The starting design is an 85-residue minibinder that lays two helices against the strands and loops of a bacterial target, UPF0125 protein YPO1103/y3077/YP_1053. Every structure here is a model, and every verdict on binding is a prediction from scoring the modelled interface, not a measurement.

Target sequence: MPDIRVEVVYALSERQYLRTVSLVVGSTVEDAIKASGLLELRPDIDLEKNKVGIYSRPVKLGDKLNDGDRVEIYRPLIADPKELRRQRAEQAKK

Starting design: EEFSKEEIKDIRMHLELRKDAVKKQGKKYAKKSVAKIARRNFRRTLEMIYGKERVKNLKNLPKDVKKEIEDFFNNLKKEYGISDQ

Backbone model:
Amino acid sequence: MPDIRVEVVYALSERQYLRTVSLVVGSTVEDAIKASGLLELRPDIDLEKNKVGIYSRPVKLGDKLNDGDRVEIYRPLIADPKELRRQRAEQAKK
Amino acid sequence: EEFSKEEIKDIRMHLELRKDAVKKQGKKYAKKSVAKIARRNFRRTLEMIYGKERVKNLKNLPKDVKKEIEDFFNNLKKEYGISDQ
Repeated sequence: MPDIRVEVVYALSERQYLRTVSLVVGSTVEDAIKASGLLELRPDIDLEKNKVGIYSRPVKLGDKLNDGDRVEIYRPLIADPKELRRQRAEQAKK
Repeated sequence: EEFSKEEIKDIRMHLELRKDAVKKQGKKYAKKSVAKIARRNFRRTLEMIYGKERVKNLKNLPKDVKKEIEDFFNNLKKEYGISDQ
């Protein structure tokens, strides 16, 4: 059964989280994100709010992937200064 | 409206994503197109996050930040032999 290898990245101001996944041909953007483990690692990701692209091309969660694609999850607009300070503190500890 | 310090950090992170993308995907494009594609993709990402109207205001970034962005794309032109001028 042919597989594709894709990357999934979540980019924050001071850090990016990158995972590589193997999926079957015909897998979707959502499949890659779910398989990456990033939703468990970063519960702040919300696929209804976070914009998603493949190498900066806007895509839908149901769009199919090609081998070598990089699914990019973009952070939402930060509206709360307290949340921004907490994120900064977490990044500084790593 | 001007970009905040936190938004400028975010813009710099997206510039780093472009550097990584060129490293991984640059061979897929003709060398003369690499810098053009990278610049287009950088702008598209910012449009998705901030909206097209705010991205029109990138000219209002501090001069050192604008220079950092342009230096990256100019270095791509030198590395791949493509002028975006």

Along helix 1, Lys9, Asp10, Arg18, Asp20 and Lys24 form salt bridges with the target's Glu14, Arg75, Glu72, Arg70 and Glu7, respectively. The binder's Met13 and Leu17 cover target Ala11, while its Ala21 and Gln25 rest on target Tyr55. Helix 2 brings Asn41 and Arg44 to target Ser56, and gathers Thr45, Met48 and Ile49 around target Tyr74. This design is the first baseline, and each mutant is built from and compared with the baseline current at the time.

The first edit, S33K, replaces a helix 2 serine that has no stable contact with the target. Predicted affinity is essentially unchanged. The lysine finds no partner either, and although binder Gln25 loses its hydrogen bond to the backbone of target Gly68, that seems to cost little. The edit is not kept.

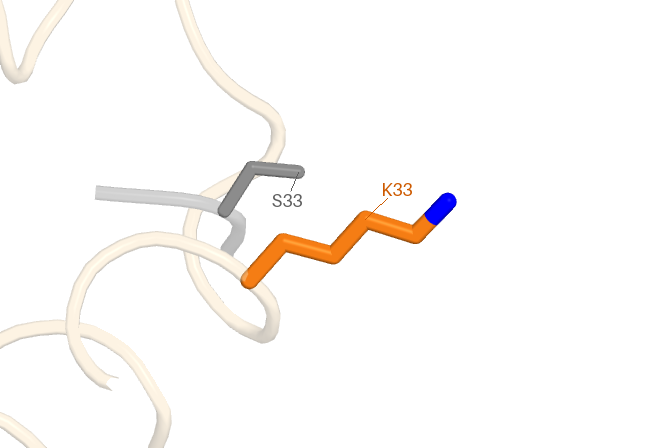
S33K is shown with the old side chain gray and the new one orange; target residues, blue in close-ups, are too distant to appear here. Dashes in these pictures mark polar contacts in a single prediction; the discussion ignores those that don't recur across predictions.

K9R and A21L together alter helix 1, where Lys9 pairs with target Glu14 and Ala21 touches target Tyr55. The mutant is inferior by the score and is dropped. It cannot be placed reliably on the target, so its contacts are unknown. A branched leucine may crowd the tyrosine, but either edit could be responsible.

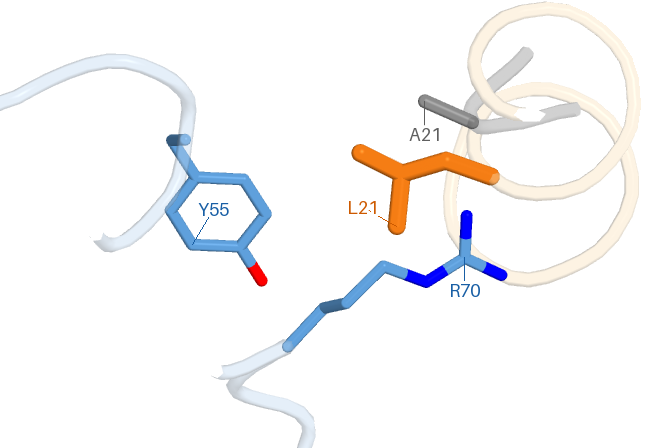
A21L is shown beside target Tyr55 and Arg70.

Q25H replaces the helix 1 glutamine that lies against target Tyr55 and hydrogen-bonds to the Gly68 backbone. Predicted affinity decreases, and glutamine stays. No dependable binding arrangement emerges. Perhaps the rigid histidine ring fits poorly where a flexible amide can adjust.

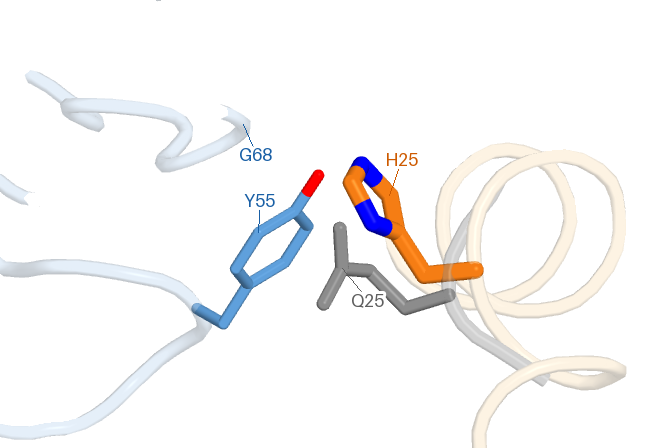
Q25H is overlaid on the baseline pose, near target Tyr55 and Gly68.

The next mutant combines M13L and Y50M. Met13, in helix 1, contacts target Ala11 and Arg15, while Tyr50, in helix 2, only grazes target Leu77. By the score, this is about level with the baseline, which stands. Leu13 sits against target Ala11 and Leu12, Met50 settles onto Leu77, and binder Gln25 again loses its hydrogen bond. One set of nonpolar contacts seems to substitute for another.

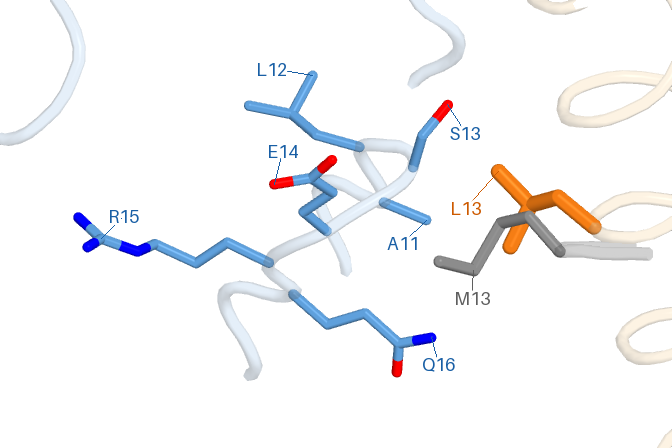
M13L is shown with the target stretch from Ala11 to Gln16.

I49D puts an aspartate in place of the helix 2 isoleucine that leans on target Tyr74. The result is inferior by the score and is set aside. The model gives no trustworthy placement, but a likely cost is the exchange of nonpolar surface for a charge that must shed water to approach the ring.

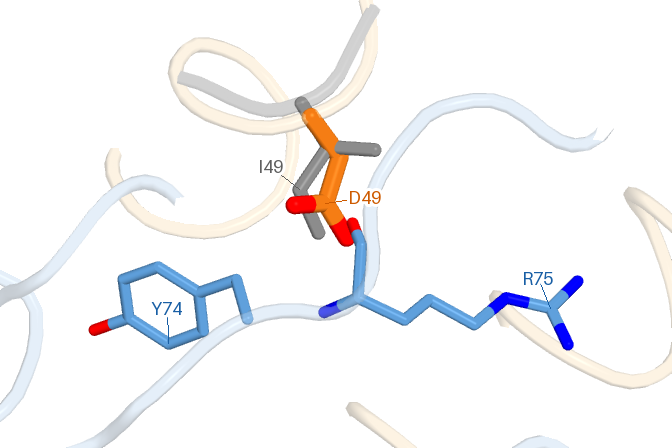
I49D is overlaid on the baseline pose, beside target Tyr74 and Arg75.

Q25K and Y50R add a positive charge to each helix, where Gln25 meets target Tyr55 and Gly68 and Tyr50 brushes target Leu77. Predicted affinity decreases, so neither is retained. The binding mode is uncertain, leaving no contacts to explain the result.

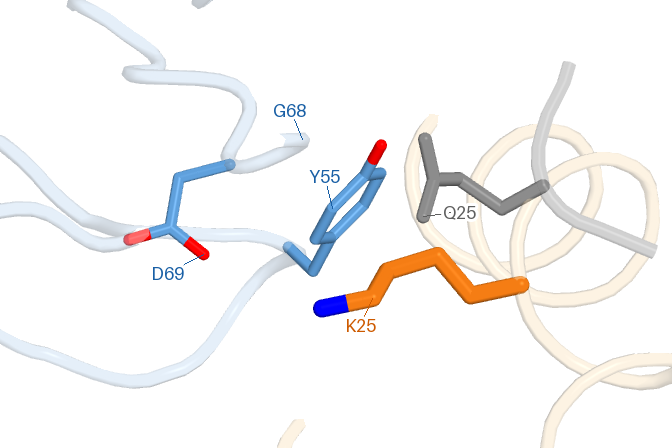
Q25K is shown near target Tyr55, Gly68 and Asp69.

A21R and I49E change the binder's Ala21, which touches target Tyr55, and its Ile49, which touches target Tyr74. This mutant is far inferior by the score and is discarded. Again the model settles on no convincing complex. Both edits put charge into a nonpolar contact, and the acid at position 49 echoes I49D, though the arginine may share the blame.

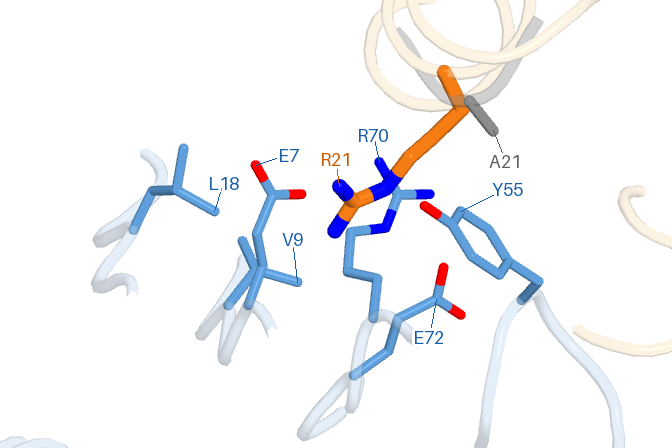
A21R is overlaid on the baseline pose, among target residues including Tyr55, Arg70 and Glu72.

D10N turns the helix 1 aspartate that forms a salt bridge with target Arg75 into a neutral amide. Predicted affinity increases greatly, and the mutant becomes the baseline. Asn10 nestles against target Ser13 and Arg75. One turn away, binder Glu6 takes over the salt bridge and also engages Ser13, through packing and a backbone hydrogen bond. Removing one of two neighbouring acids may let the other settle into a richer set of contacts. An edit can matter through the residues around it.

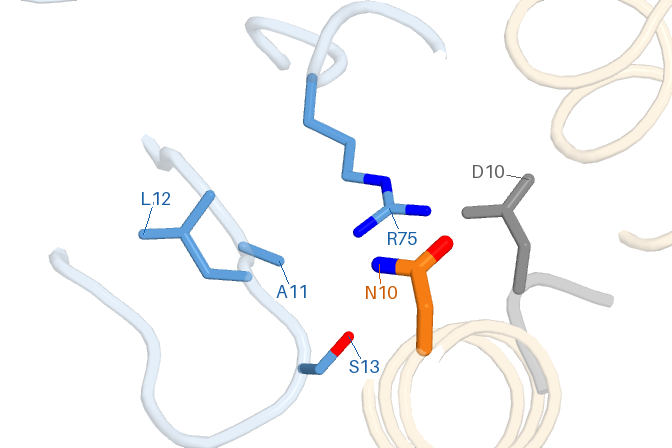
D10N is shown with target Ala11, Leu12, Ser13 and Arg75.

K24R swaps one base for another in helix 1, where Lys24 pairs with target Glu7 and lies near the positive charge of Arg70. Predicted affinity decreases sharply, so lysine remains. Arg24 keeps both relationships and adds packing and a hydrogen bond to target Tyr55, but the binder shifts. Despite some gains elsewhere, its Glu6 leaves target Ser13 and its Lys9 loses the bridge to target Glu14. A local gain is apparently paid for at the other end of the helix.

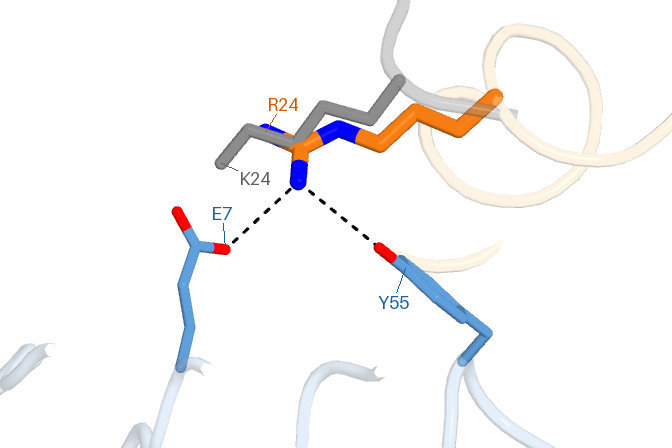
K24R is shown beside target Glu7 and Tyr55.

K9L removes the helix 1 lysine that touches target Ser13 and pairs with Glu14. The score hardly distinguishes this mutant from the baseline, which is kept. Leucine preserves the Ser13 contact without the salt bridge, suggesting that this charge pair alone contributes little.

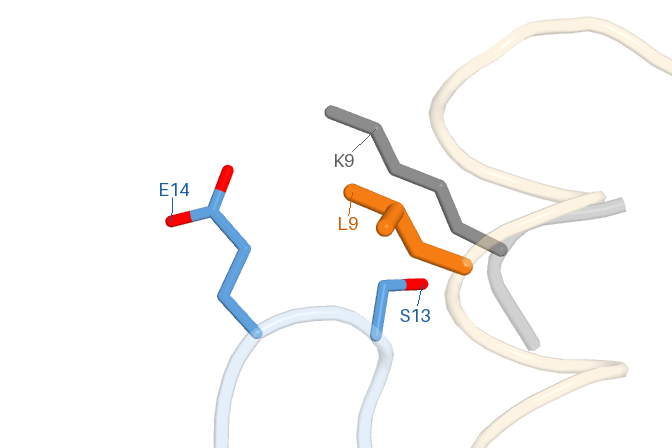
K9L is shown with target Ser13 and Glu14.

A21Q lengthens the small helix 1 side chain facing target Tyr55. The mutant is superior by the score and is carried forward with D10N. Gln21 still contacts the tyrosine and now hydrogen-bonds to its backbone. Elsewhere, binder Arg18 gains a salt bridge to target Glu72 and binder Tyr50 reaches target Arg75, while hydrogen bonds to target Ser56 are lost. Glutamine probably suits the site because its slender chain can pack while delivering an amide to the main chain.

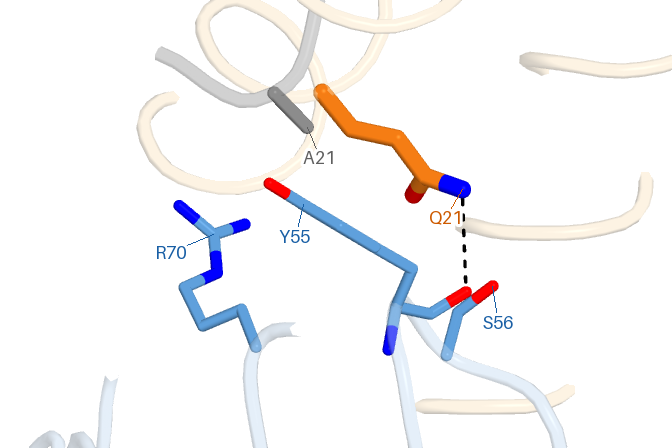
A21Q is shown with target Tyr55, Ser56 and Arg70.

Q21Y and Q25I replace both binder glutamines that lie on target Tyr55. Predicted affinity decreases steeply, and both glutamines stay. Tyr21 keeps the packing but lacks the backbone hydrogen bond, and Ile25 makes no lasting contact. This patch may prefer flexible amides to hydrophobic bulk, although the two effects cannot be separated.

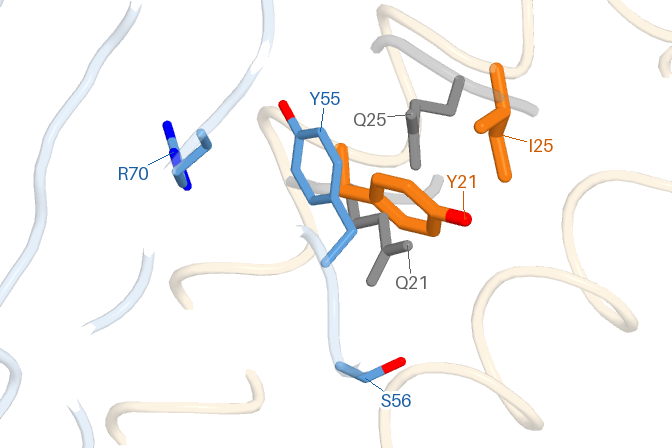
Q21Y and Q25I are shown near target Tyr55, Ser56 and Arg70.

M48N shortens the helix 2 methionine that spans target Lys51, Pro58 and Tyr74. By the score it is far inferior, and it is not adopted. Asn48 reaches only Tyr74, and helix 1 suffers too: His14 loses target Tyr74, and Gln21 loses its hydrogen bond. The long nonpolar side chain probably helps seat both helices.

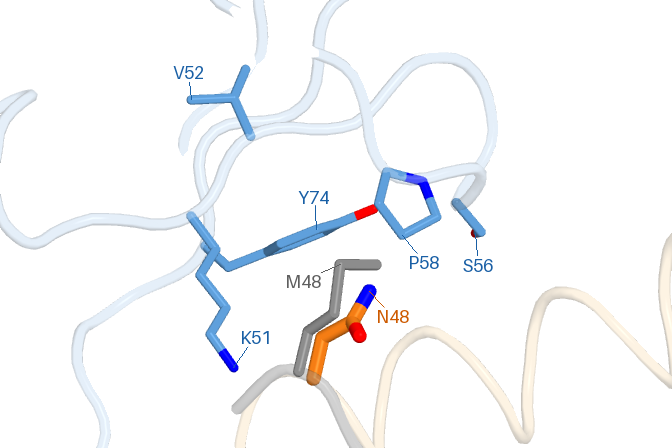
M48N is shown among target Lys51, Val52, Ser56, Pro58 and Tyr74.

N10V and K24F make two helix 1 positions hydrophobic. Asn10 contacts target Ser13 and Arg75, and Lys24 bridges to target Glu7. A large decrease in predicted affinity follows, and the baseline holds. Val10 adds target Leu12 to its neighbours, and Phe24 lies on target Tyr55 and Gly68. However, the salt bridge is gone, as are backbone hydrogen bonds involving binder Glu6 and Leu17. The added packing seems unable to replace these polar links.

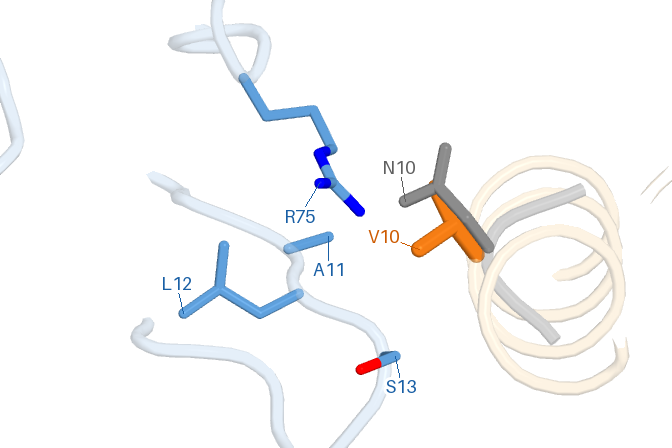
N10V is shown beside target Ala11, Leu12, Ser13 and Arg75.

N10E returns an acid to the binder position where asparagine meets target Ser13 and Arg75. This mutant is inferior by the score, so asparagine stays. Glu10 touches Ser13 and forms a salt bridge with Arg75, but binder Glu6 loses its backbone hydrogen bond and binder Tyr50 loses hold of that arginine. As with the original aspartate, an acid here may compete with more useful interactions.

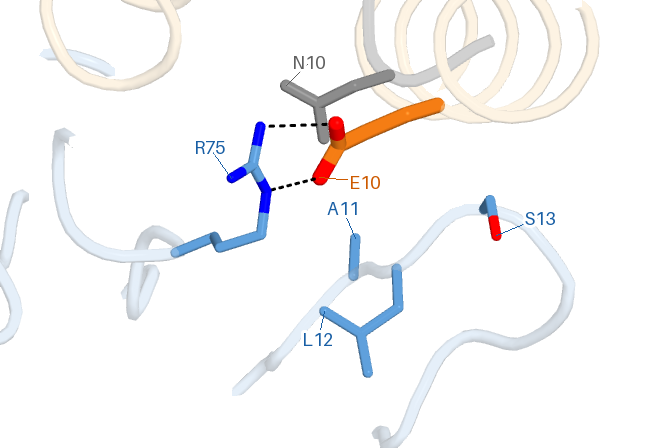
N10E is shown near target Ala11, Leu12, Ser13 and Arg75.

T45S and I49V each trim a carbon from a helix 2 residue resting on target Tyr74; Ile49 also touches target Arg75. Predicted affinity increases, and both edits join the baseline. Ser45 and Val49 stay on the tyrosine, while Ser45 and binder Met48 gain contact with target Ser56. Smaller side chains may let the helix sit closer, though neither edit can be credited alone. Unlike the acids tried at position 49, valine keeps the site nonpolar.

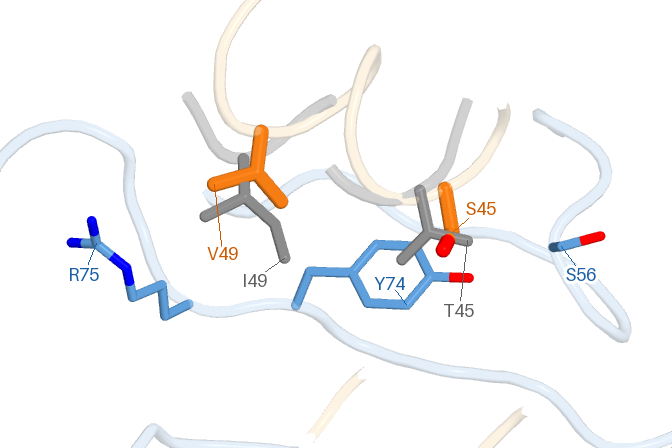
T45S and I49V are shown with target Ser56, Tyr74 and Arg75.

K9R now comes with R44Y. Binder Lys9 contacts target Ser13 and Glu14, while Arg44, in helix 2, hydrogen-bonds to target Ser56 and lies along Arg57 and Pro58. The pair is far inferior by the score and is left behind. Arg9 retains only Ser13, and Tyr44 scarcely reaches Ser56. Since K9L gives up the Glu14 bridge at little cost, losing Arg44 is the likelier cause, but K9R is never tested alone.

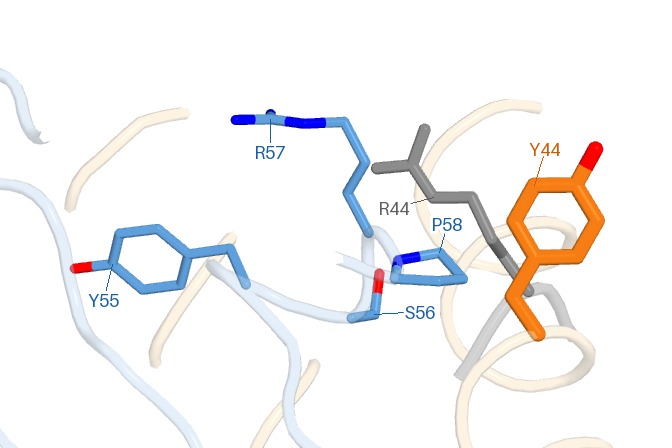
R44Y is shown against the target loop from Tyr55 to Pro58.

N10P and N41F replace two binder asparagines, the first against target Ser13 and Arg75, the second against target Ser56. Predicted affinity decreases greatly, and neither is kept. Pro10 holds only Ser13, Phe41 just skims target Tyr55 and Ser56, and binder Glu6 comes away from Ser13. Proline, which lacks a backbone NH, may distort helix 1, and phenylalanine may be too bulky to settle against the loop.

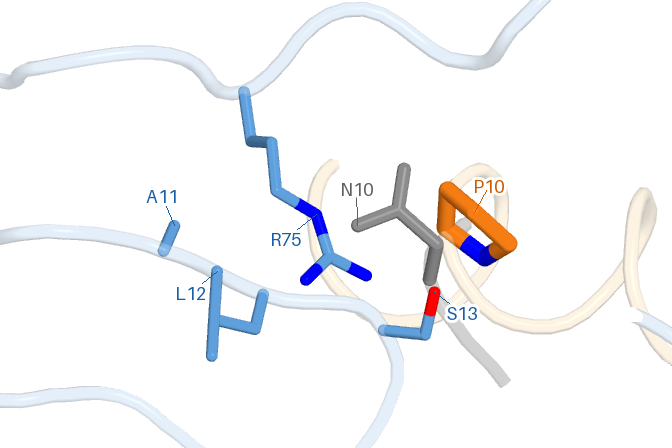
N10P is shown with target Ala11, Leu12, Ser13 and Arg75.

E6K and L17S both fall in helix 1. Glu6 hydrogen-bonds to target Ser13 and pairs with Arg75; Leu17 covers target Ala11 and shares a backbone hydrogen bond with Arg70. The mutant is far inferior by the score and is rejected. The binder moves, leaving its Lys6 against target Glu14 and its Ser17 hydrogen-bonded to target Arg70. Reversing the charge beside Arg75 and removing the nonpolar cover from Ala11 could each contribute.

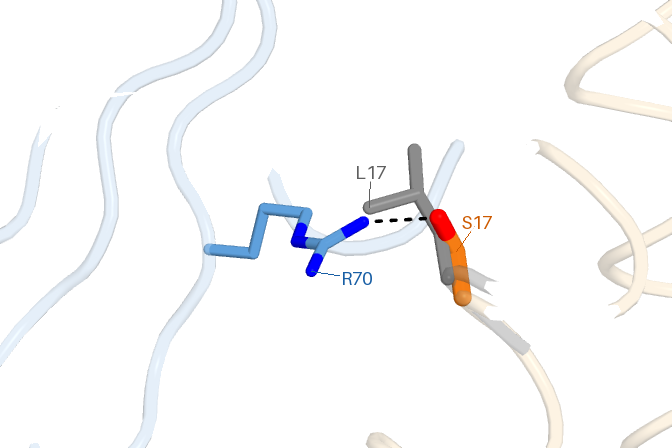
L17S is shown near target Arg70, with the baseline binder overlaid on the mutant's pose.

The best design overall carries D10N, A21Q, T45S and I49V. It is far superior to the start by the score, and its interface is predicted with confidence.

Final design: EEFSKEEIKNIRMHLELRKDQVKKQGKKYAKKSVAKIARRNFRRSLEMVYGKERVKNLKNLPKDVKKEIEDFFNNLKKEYGISDQ

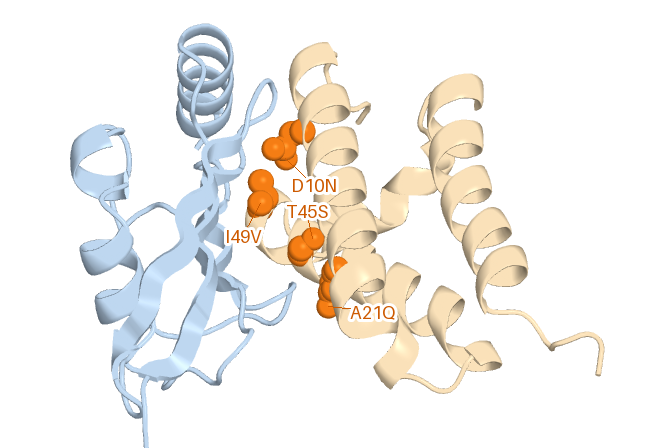
The whole final complex is shown with the target pale blue, the binder pale orange and side chains that differ from the start as orange spheres.

Against this target, the predictions favor a first helix with a glutamate at position 6 and a neutral asparagine at 10, which together engage target Ser13 and Arg75. They favor nonpolar side chains at 13 and 17 over target Ala11, glutamines at 21 and 25 against target Tyr55, and lysine at 24 opposite target Glu7. Binder Arg18 and Asp20 supply further salt bridges, though neither is varied, and the charge at position 9 appears dispensable.

On the second helix, they favor arginine at 44 along the target's Ser56 loop, a long nonpolar methionine at 48 reaching target Pro58 and Tyr74, and a compact serine and valine at 45 and 49. The single edits argue against acids at binder positions 10 and 49, arginine at 24, histidine at 25 and a short polar residue at 48. The paired edits warn, less specifically, against proline at 10 and aromatic rings at 21, 24, 41 and 44. Throughout, a new local contact is worth little in these models if it unseats contacts elsewhere along the helices.